# Mutating a minibinder against an Aromia moschata RNase H domain protein

The target is the RNase H type-1 domain-containing protein from Aromia moschata.

Target sequence: MESSVNHTDGSKIGDKAGAGVYGKIKRTKLSFALGSYGSVFQAEIYAILACGMEILKTAPKRRTIQICTDSQAALMAIESSKVKSRPVLDCKKILNGLASCNRVILTWVPGHSGVPGNEEADRLARLGSIGYPIGPEPILGVPYGGFNHERAPKGAA

Starting minibinder: SEKEEKQYQKYWIQIEFPILANRKEDELKKESKGMSKKERMAYYKKRLKEIAKENPIKLPEDVKKPLVTQKEYDKVIDKTINNFVDFVFADE

Predicted starting complex, target first:
Amino acid sequence: MESSVNHTDGSKIGDKAGAGVYGKIKRTKLSFALGSYGSVFQAEIYAILACGMEILKTAPKRRTIQICTDSQAALMAIESSKVKSRPVLDCKKILNGLASCNRVILTWVPGHSGVPGNEEADRLARLGSIGYPIGPEPILGVPYGGFNHERAPKGAA
Amino acid sequence: SEKEEKQYQKYWIQIEFPILANRKEDELKKESKGMSKKERMAYYKKRLKEIAKENPIKLPEDVKKPLVTQKEYDKVIDKTINNFVDFVFADE
């Protein structure tokens, strides 16, 4: 009763990444267009970050907060004592902040296996991946492979 | 790198605004009751632009050097509003 279950997912369709957050009890549905910047792993991290940021806005106390992801890599990165990226650091800070007044549980769930909350988070992440790109500026979003091909032929204009 | 930090700051804005917009959705739905889908979409975009002006997104407190210009900020907000509205009405 005093608990919440929240689902997060990152997805990539072609070169476009998206993140999704779903919480049935709080009726949270968030979808983010991440553009062609980064990997599915980064999308998973941003989904967890967004979930924590949303929960923090309600300033919960003495709650059990469960955050579910299908990314073991994201869980390992967040639980690791070695922090290698800013988004992972921010995840840890937000989750530790929540944990000062609540019981926070990061839970792995199997992806694409009929877990309804995970399937809804996946749908939201996929919707995010087809949204307007906010990631790299159009100039910065030039495909990496295109640069490599342009370097091979000299004088090509 | 500075390029990666700037991109991170844009993503922060992109995350914070939909959180705000989602909390306002029930209000927007009530205010637009009786409008057609096309009218409601336009109303949402108008109101979310107003809400964005009333609630400027702040970067995390530990950001020492804001790298996103006002012009870039406005572009991120505009695209985020459009994505949010498209998302909300895709369920309909």

Every structure and every change in binding described here is computed, not measured.

## Step 1: E72R

The predicted interaction between the target and the E72R variant suffers badly. Glu72, on binder helix 3, has no stable target contact, and with arginine there the complex cannot be modelled reliably. The charge reversal may disturb the binder itself, but no lost contact explains the result. The starting design remains the template, the design on which the next mutation is made.

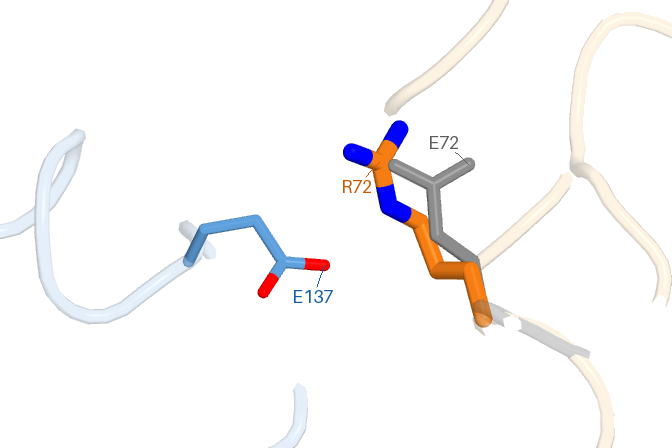
E72R overlaid on the earlier pose near target Glu137, with the old side chain gray, the new one orange and target residues blue. In every panel, a dashed line is a polar contact in that particular model; the text goes by what most predictions agree on, which may be fewer bonds.

## Step 2: T80W

The T80W variant's computed affinity sinks far below the template's. Thr80, on binder helix 3, only grazes target Ile134, and the tryptophan variant finds no convincing placement. A large indole ring probably needs more room than this position offers. Thr80 stays.

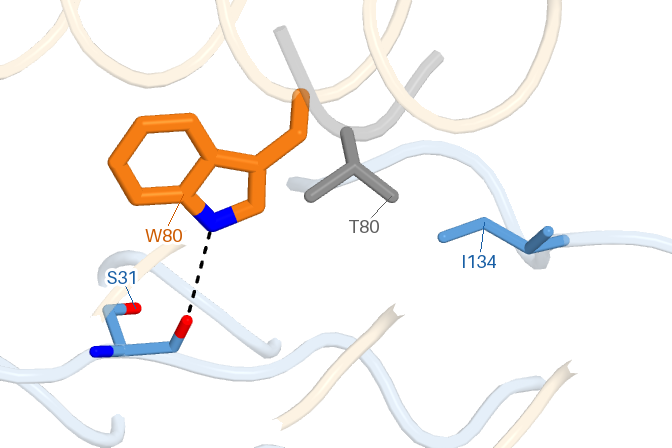
T80W with target Ser31 and Ile134.

## Step 3: E16L

Consider E16L, which is predicted to weaken binding sharply. Glu16, on binder helix 1, rests against target Met53 and forms a salt bridge with target Lys57. With leucine, the binding mode becomes uncertain. Leucine could in principle sit against methionine but cannot pair with lysine, which suggests that the charge matters. The mutation is dropped.

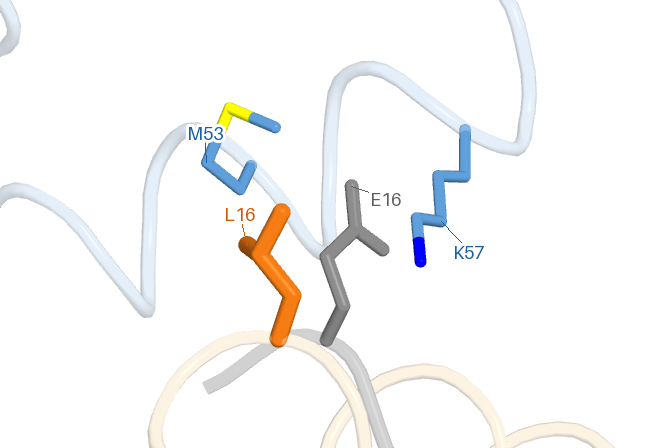
E16L with target Met53 and Lys57.

## Step 4: Q14V

The modelled interaction with the target benefits from Q14V. Gln14, on binder helix 1, hydrogen-bonds to the backbone of target Ala33 and lies against Ile134, whereas valine only brushes target Phe32 and Ala33. Elsewhere, binder Tyr8 gains packing against target Asp90, and binder Asp62 no longer sits close to that same negative charge. These indirect changes may outweigh the lost hydrogen bond. Q14V enters the template.

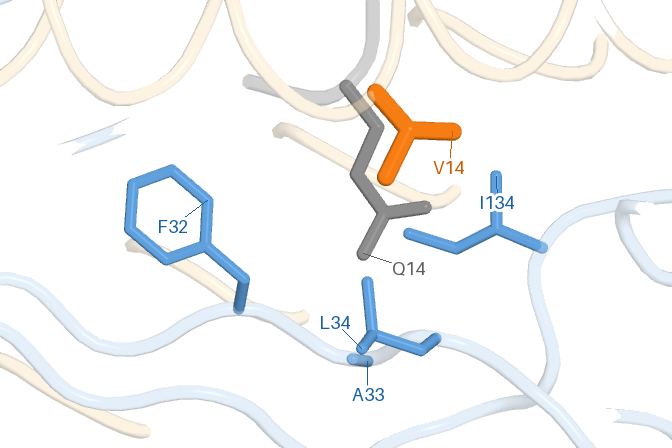
Q14V with target Phe32, Ala33, Leu34 and Ile134.

## Step 5: Q7K

The Q7K variant's expected affinity falls far below the template's. Gln7, on binder helix 1, makes only glancing contact with target Ile139 in the template, and the lysine variant yields no dependable complex. So light a contact does not account for so large a loss. Gln7 is kept.

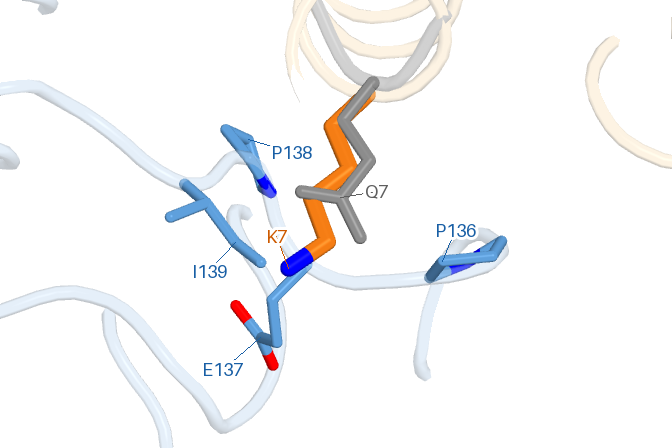
Q7K overlaid on the earlier pose, with target Pro136, Glu137, Pro138 and Ile139.

## Step 6: R23Q

Next is R23Q, which greatly worsens predicted binding. Arg23, on binder helix 1, forms a salt bridge with target Glu54, hydrogen-bonds to its backbone and leans on target Lys57. The glutamine variant cannot be placed with confidence. Being shorter and neutral, glutamine presumably replaces neither the reach nor the charge of arginine. Arg23 stays.

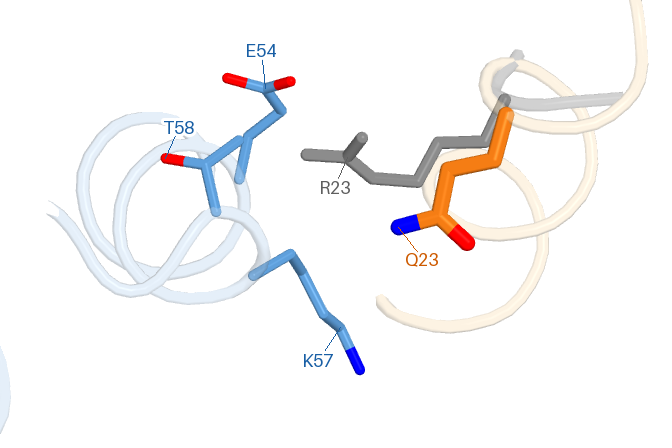
R23Q with target Glu54, Lys57 and Thr58.

## Step 7: I15M

The computed interaction between the target and the I15M variant is essentially unaffected. Ile15, on binder helix 1, sits in a hydrophobic patch formed by target Phe32, Ala50 and Met53. Methionine keeps these partners and also reaches target Leu49.

The binder shifts, however. Its Val14 gains packing against target Phe32, while its Pro18 leaves that ring, its Ile19 leaves target Met53, and its Arg23 loses the hydrogen bond to the target Glu54 backbone. Gains and losses appear to cancel, and the template keeps isoleucine.

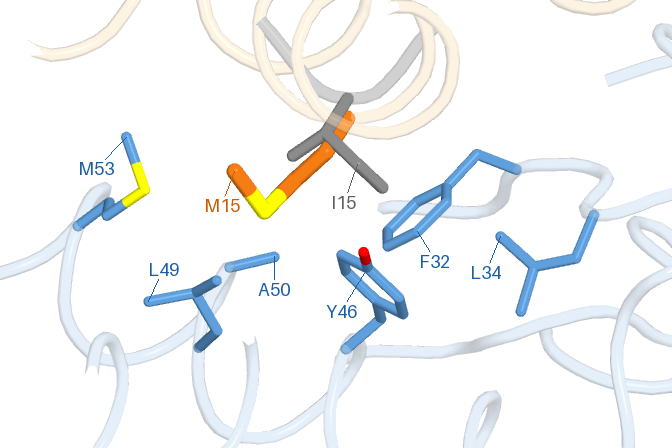
I15M with target Phe32, Leu34, Tyr46, Leu49, Ala50 and Met53.

## Step 8: V76I

The V76I variant's predicted affinity stays about level with the template's. Val76, on binder helix 3, has no persistent target contact in the template, while the longer isoleucine reaches target Ile134. The small gain in hydrophobic contact seems to count for little, and the mutation is not carried forward.

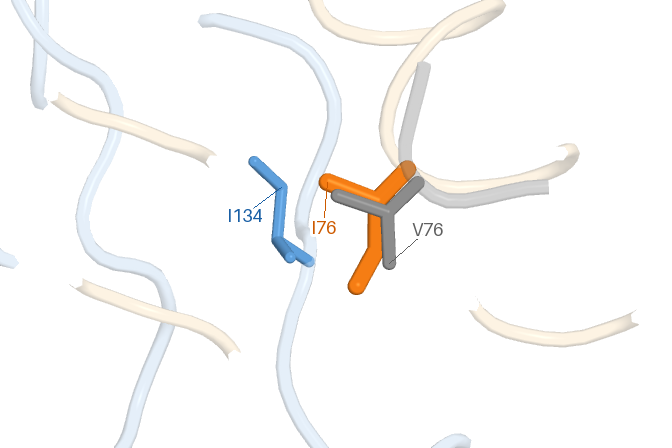
V76I with target Ile134.

## Step 9: I15F

Consider I15F, which is expected to worsen binding severely. Binder Ile15 fits against target Phe32, Ala50 and Met53, but phenylalanine leaves the complex without a trustworthy arrangement. Since flexible methionine is tolerated here, the likely problem is the bulk and rigidity of the ring. Ile15 stays.

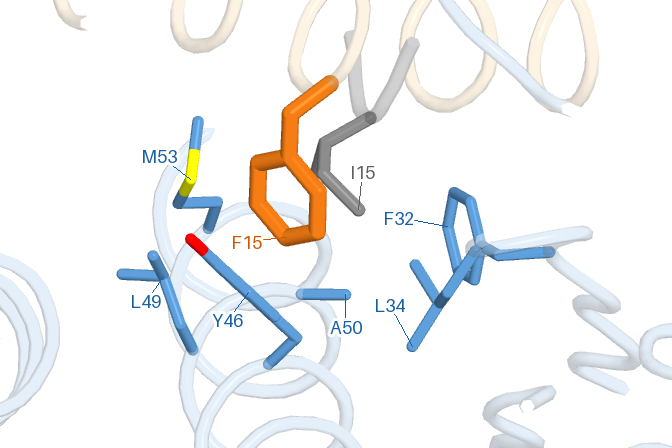
I15F with target Phe32, Leu34, Tyr46, Leu49, Ala50 and Met53.

## Step 10: P18F

The predicted interaction with the target benefits greatly from P18F. Pro18, on binder helix 1, contacts only target Phe32, whereas phenylalanine lies along the target strand at Leu30, Ser31 and Phe32. Binder Tyr8 also gains packing against target Tyr46 and Pro87, although binder Asp62 is again close to target Asp90.

The ring probably covers strand surface that proline cannot reach. Replacing proline also restores a backbone NH, which may steady the helix. P18F joins Q14V in the template.

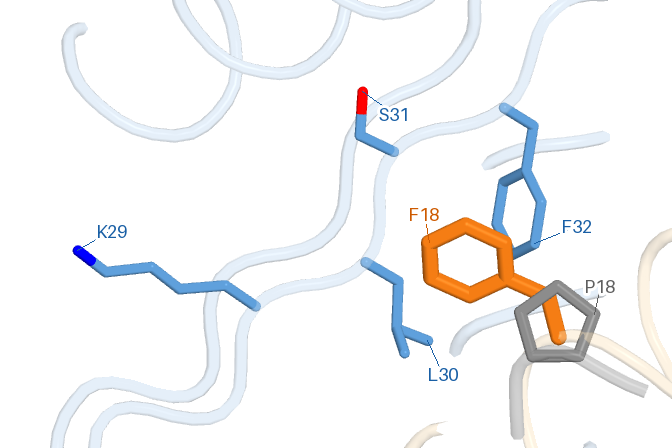
P18F with target Lys29, Leu30, Ser31 and Phe32.

## Step 11: E54K

The E54K variant's modelled affinity remains close to the template's. This Glu54 is the binder's own, on helix 2, and neither it nor the lysine holds a contact with the target. The position's distance from the interface probably explains why a charge reversal is tolerated. The template is unchanged.

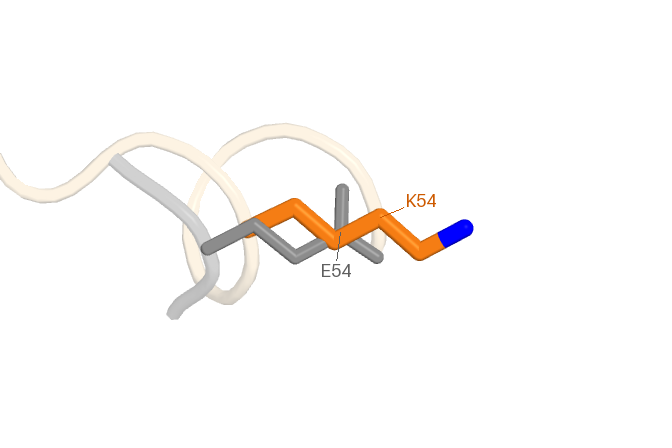
E54K on the binder, with no target residue near enough to be drawn.

## Step 12: N22G

Take N22G, which makes computed binding much worse. Asn22, on binder helix 1, rests against target Leu30, and glycine, having no side chain, gives up that contact. Glycine also tends to loosen helices, so the cost may come from both packing and helix stability. Asn22 is retained.

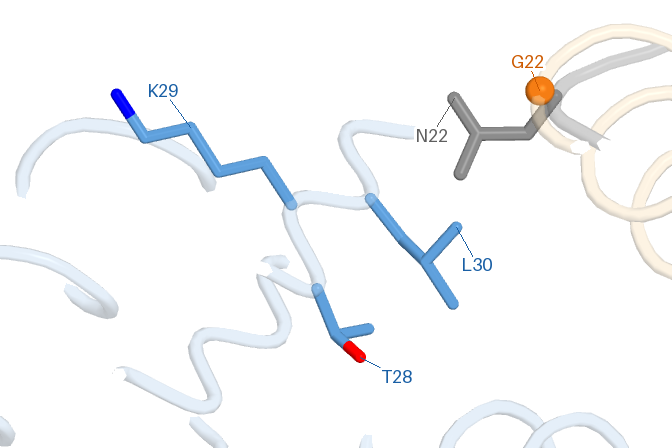
N22G with target Thr28, Lys29 and Leu30.

## Step 13: D86E

The interaction between the target and the D86E variant is predicted to be about the same. Asp86, on binder helix 3, just skims target Tyr132 and Ala152, and glutamate makes no lasting contact. The charge is conserved and those contacts are marginal, so little seems to be at stake. Asp86 stays.

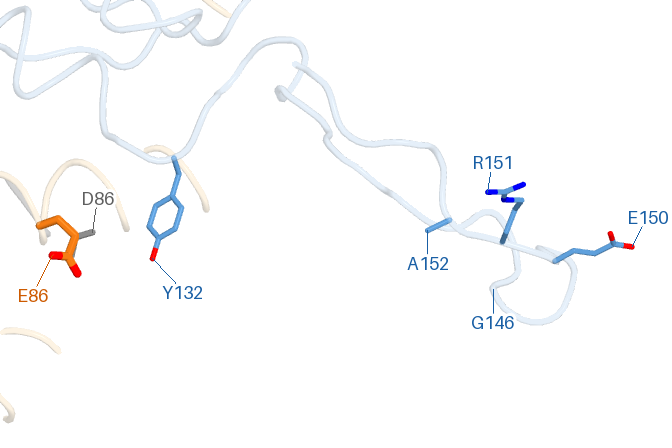
D86E with target Tyr132, Gly146, Glu150, Arg151 and Ala152.

## Step 14: E16Q

The E16Q variant's predicted affinity drops far below the template's. Binder Glu16 has its salt bridge to target Lys57 and its packing against Met53, while glutamine touches both only faintly. Nearby, binder Ile15 trades target Met53 for Tyr46. Binder Asp62 moves clear of target Asp90, but this does not rescue the variant.

Glutamine is nearly the shape of glutamate without the charge. Together with E16L, this points to the salt bridge as the feature that matters. Glu16 is kept.

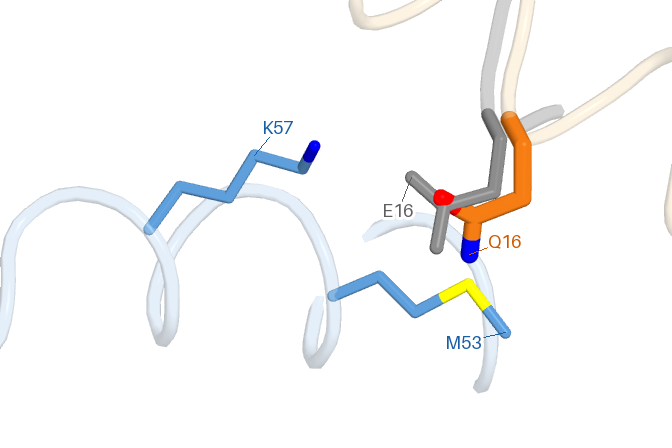
E16Q with target Met53 and Lys57.

## Step 15: V14Q/D26E

Consider V14Q/D26E, which improves predicted binding. Both positions are on binder helix 1. Val14 by now lies against target Ile134. Glutamine keeps that contact, adds packing against target Phe32 and restores the hydrogen bond to the target Ala33 backbone. Neither Asp26 nor Glu26 engages the target steadily. Elsewhere, binder Tyr8 picks up target Leu49.

This undoes the mutation favored in step 4. Phe18, one helical turn away, may have changed what suits position 14, or Glu26 may help because glutamate favors helices more than aspartate does. The mutations arrive together, so neither can take the credit. Both are kept.

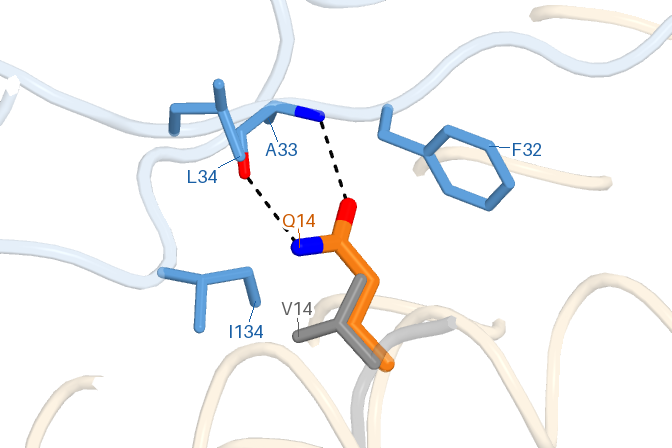
V14Q with target Phe32, Ala33, Leu34 and Ile134.

## The final design

The best design is the one from step 15. It differs from the start by P18F/D26E and is predicted to bind far better.

Final sequence: SEKEEKQYQKYWIQIEFFILANRKEEELKKESKGMSKKERMAYYKKRLKEIAKENPIKLPEDVKKPLVTQKEYDKVIDKTINNFVDFVFADE

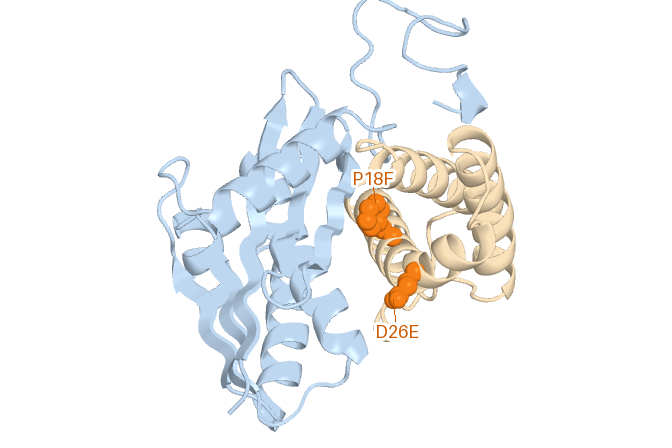
The whole final complex, with the target pale blue, the binder pale orange and the side chains that differ from the start as orange spheres.

## What this target wants from a binder

The predictions favor a helix that covers the hydrophobic surface formed by target Leu30, Phe32, Ala50 and Met53. On the binder, that means an aromatic ring at position 18, a non-aromatic hydrophobic residue such as isoleucine or methionine at 15, and a side chain at 22 that reaches target Leu30. Beside this patch, they favor complementary charges: binder Glu16 against target Lys57, and binder Arg23 against target Glu54. Position 14 accepts glutamine or valine, and the preference may depend on its neighbors.

Other modelled contacts extend the interface, though no mutation tests them. Binder Tyr8 and Tyr11 both lie against target Tyr46 and hydrogen-bond to target Asp90 and the Leu34 backbone, respectively. Binder Glu5 and Asp62 pair with target Arg86. On binder helix 3, Asn83 hydrogen-bonds to the target Tyr132 backbone and Phe87 covers target Leu124 and Leu127.

The predictions argue against neutralizing binder position 16 or 23, putting a bulky ring at 15 or 80, or placing glycine at 22. They also disfavor lysine at 7 and arginine at 72, so a position with little target contact is not necessarily free to change.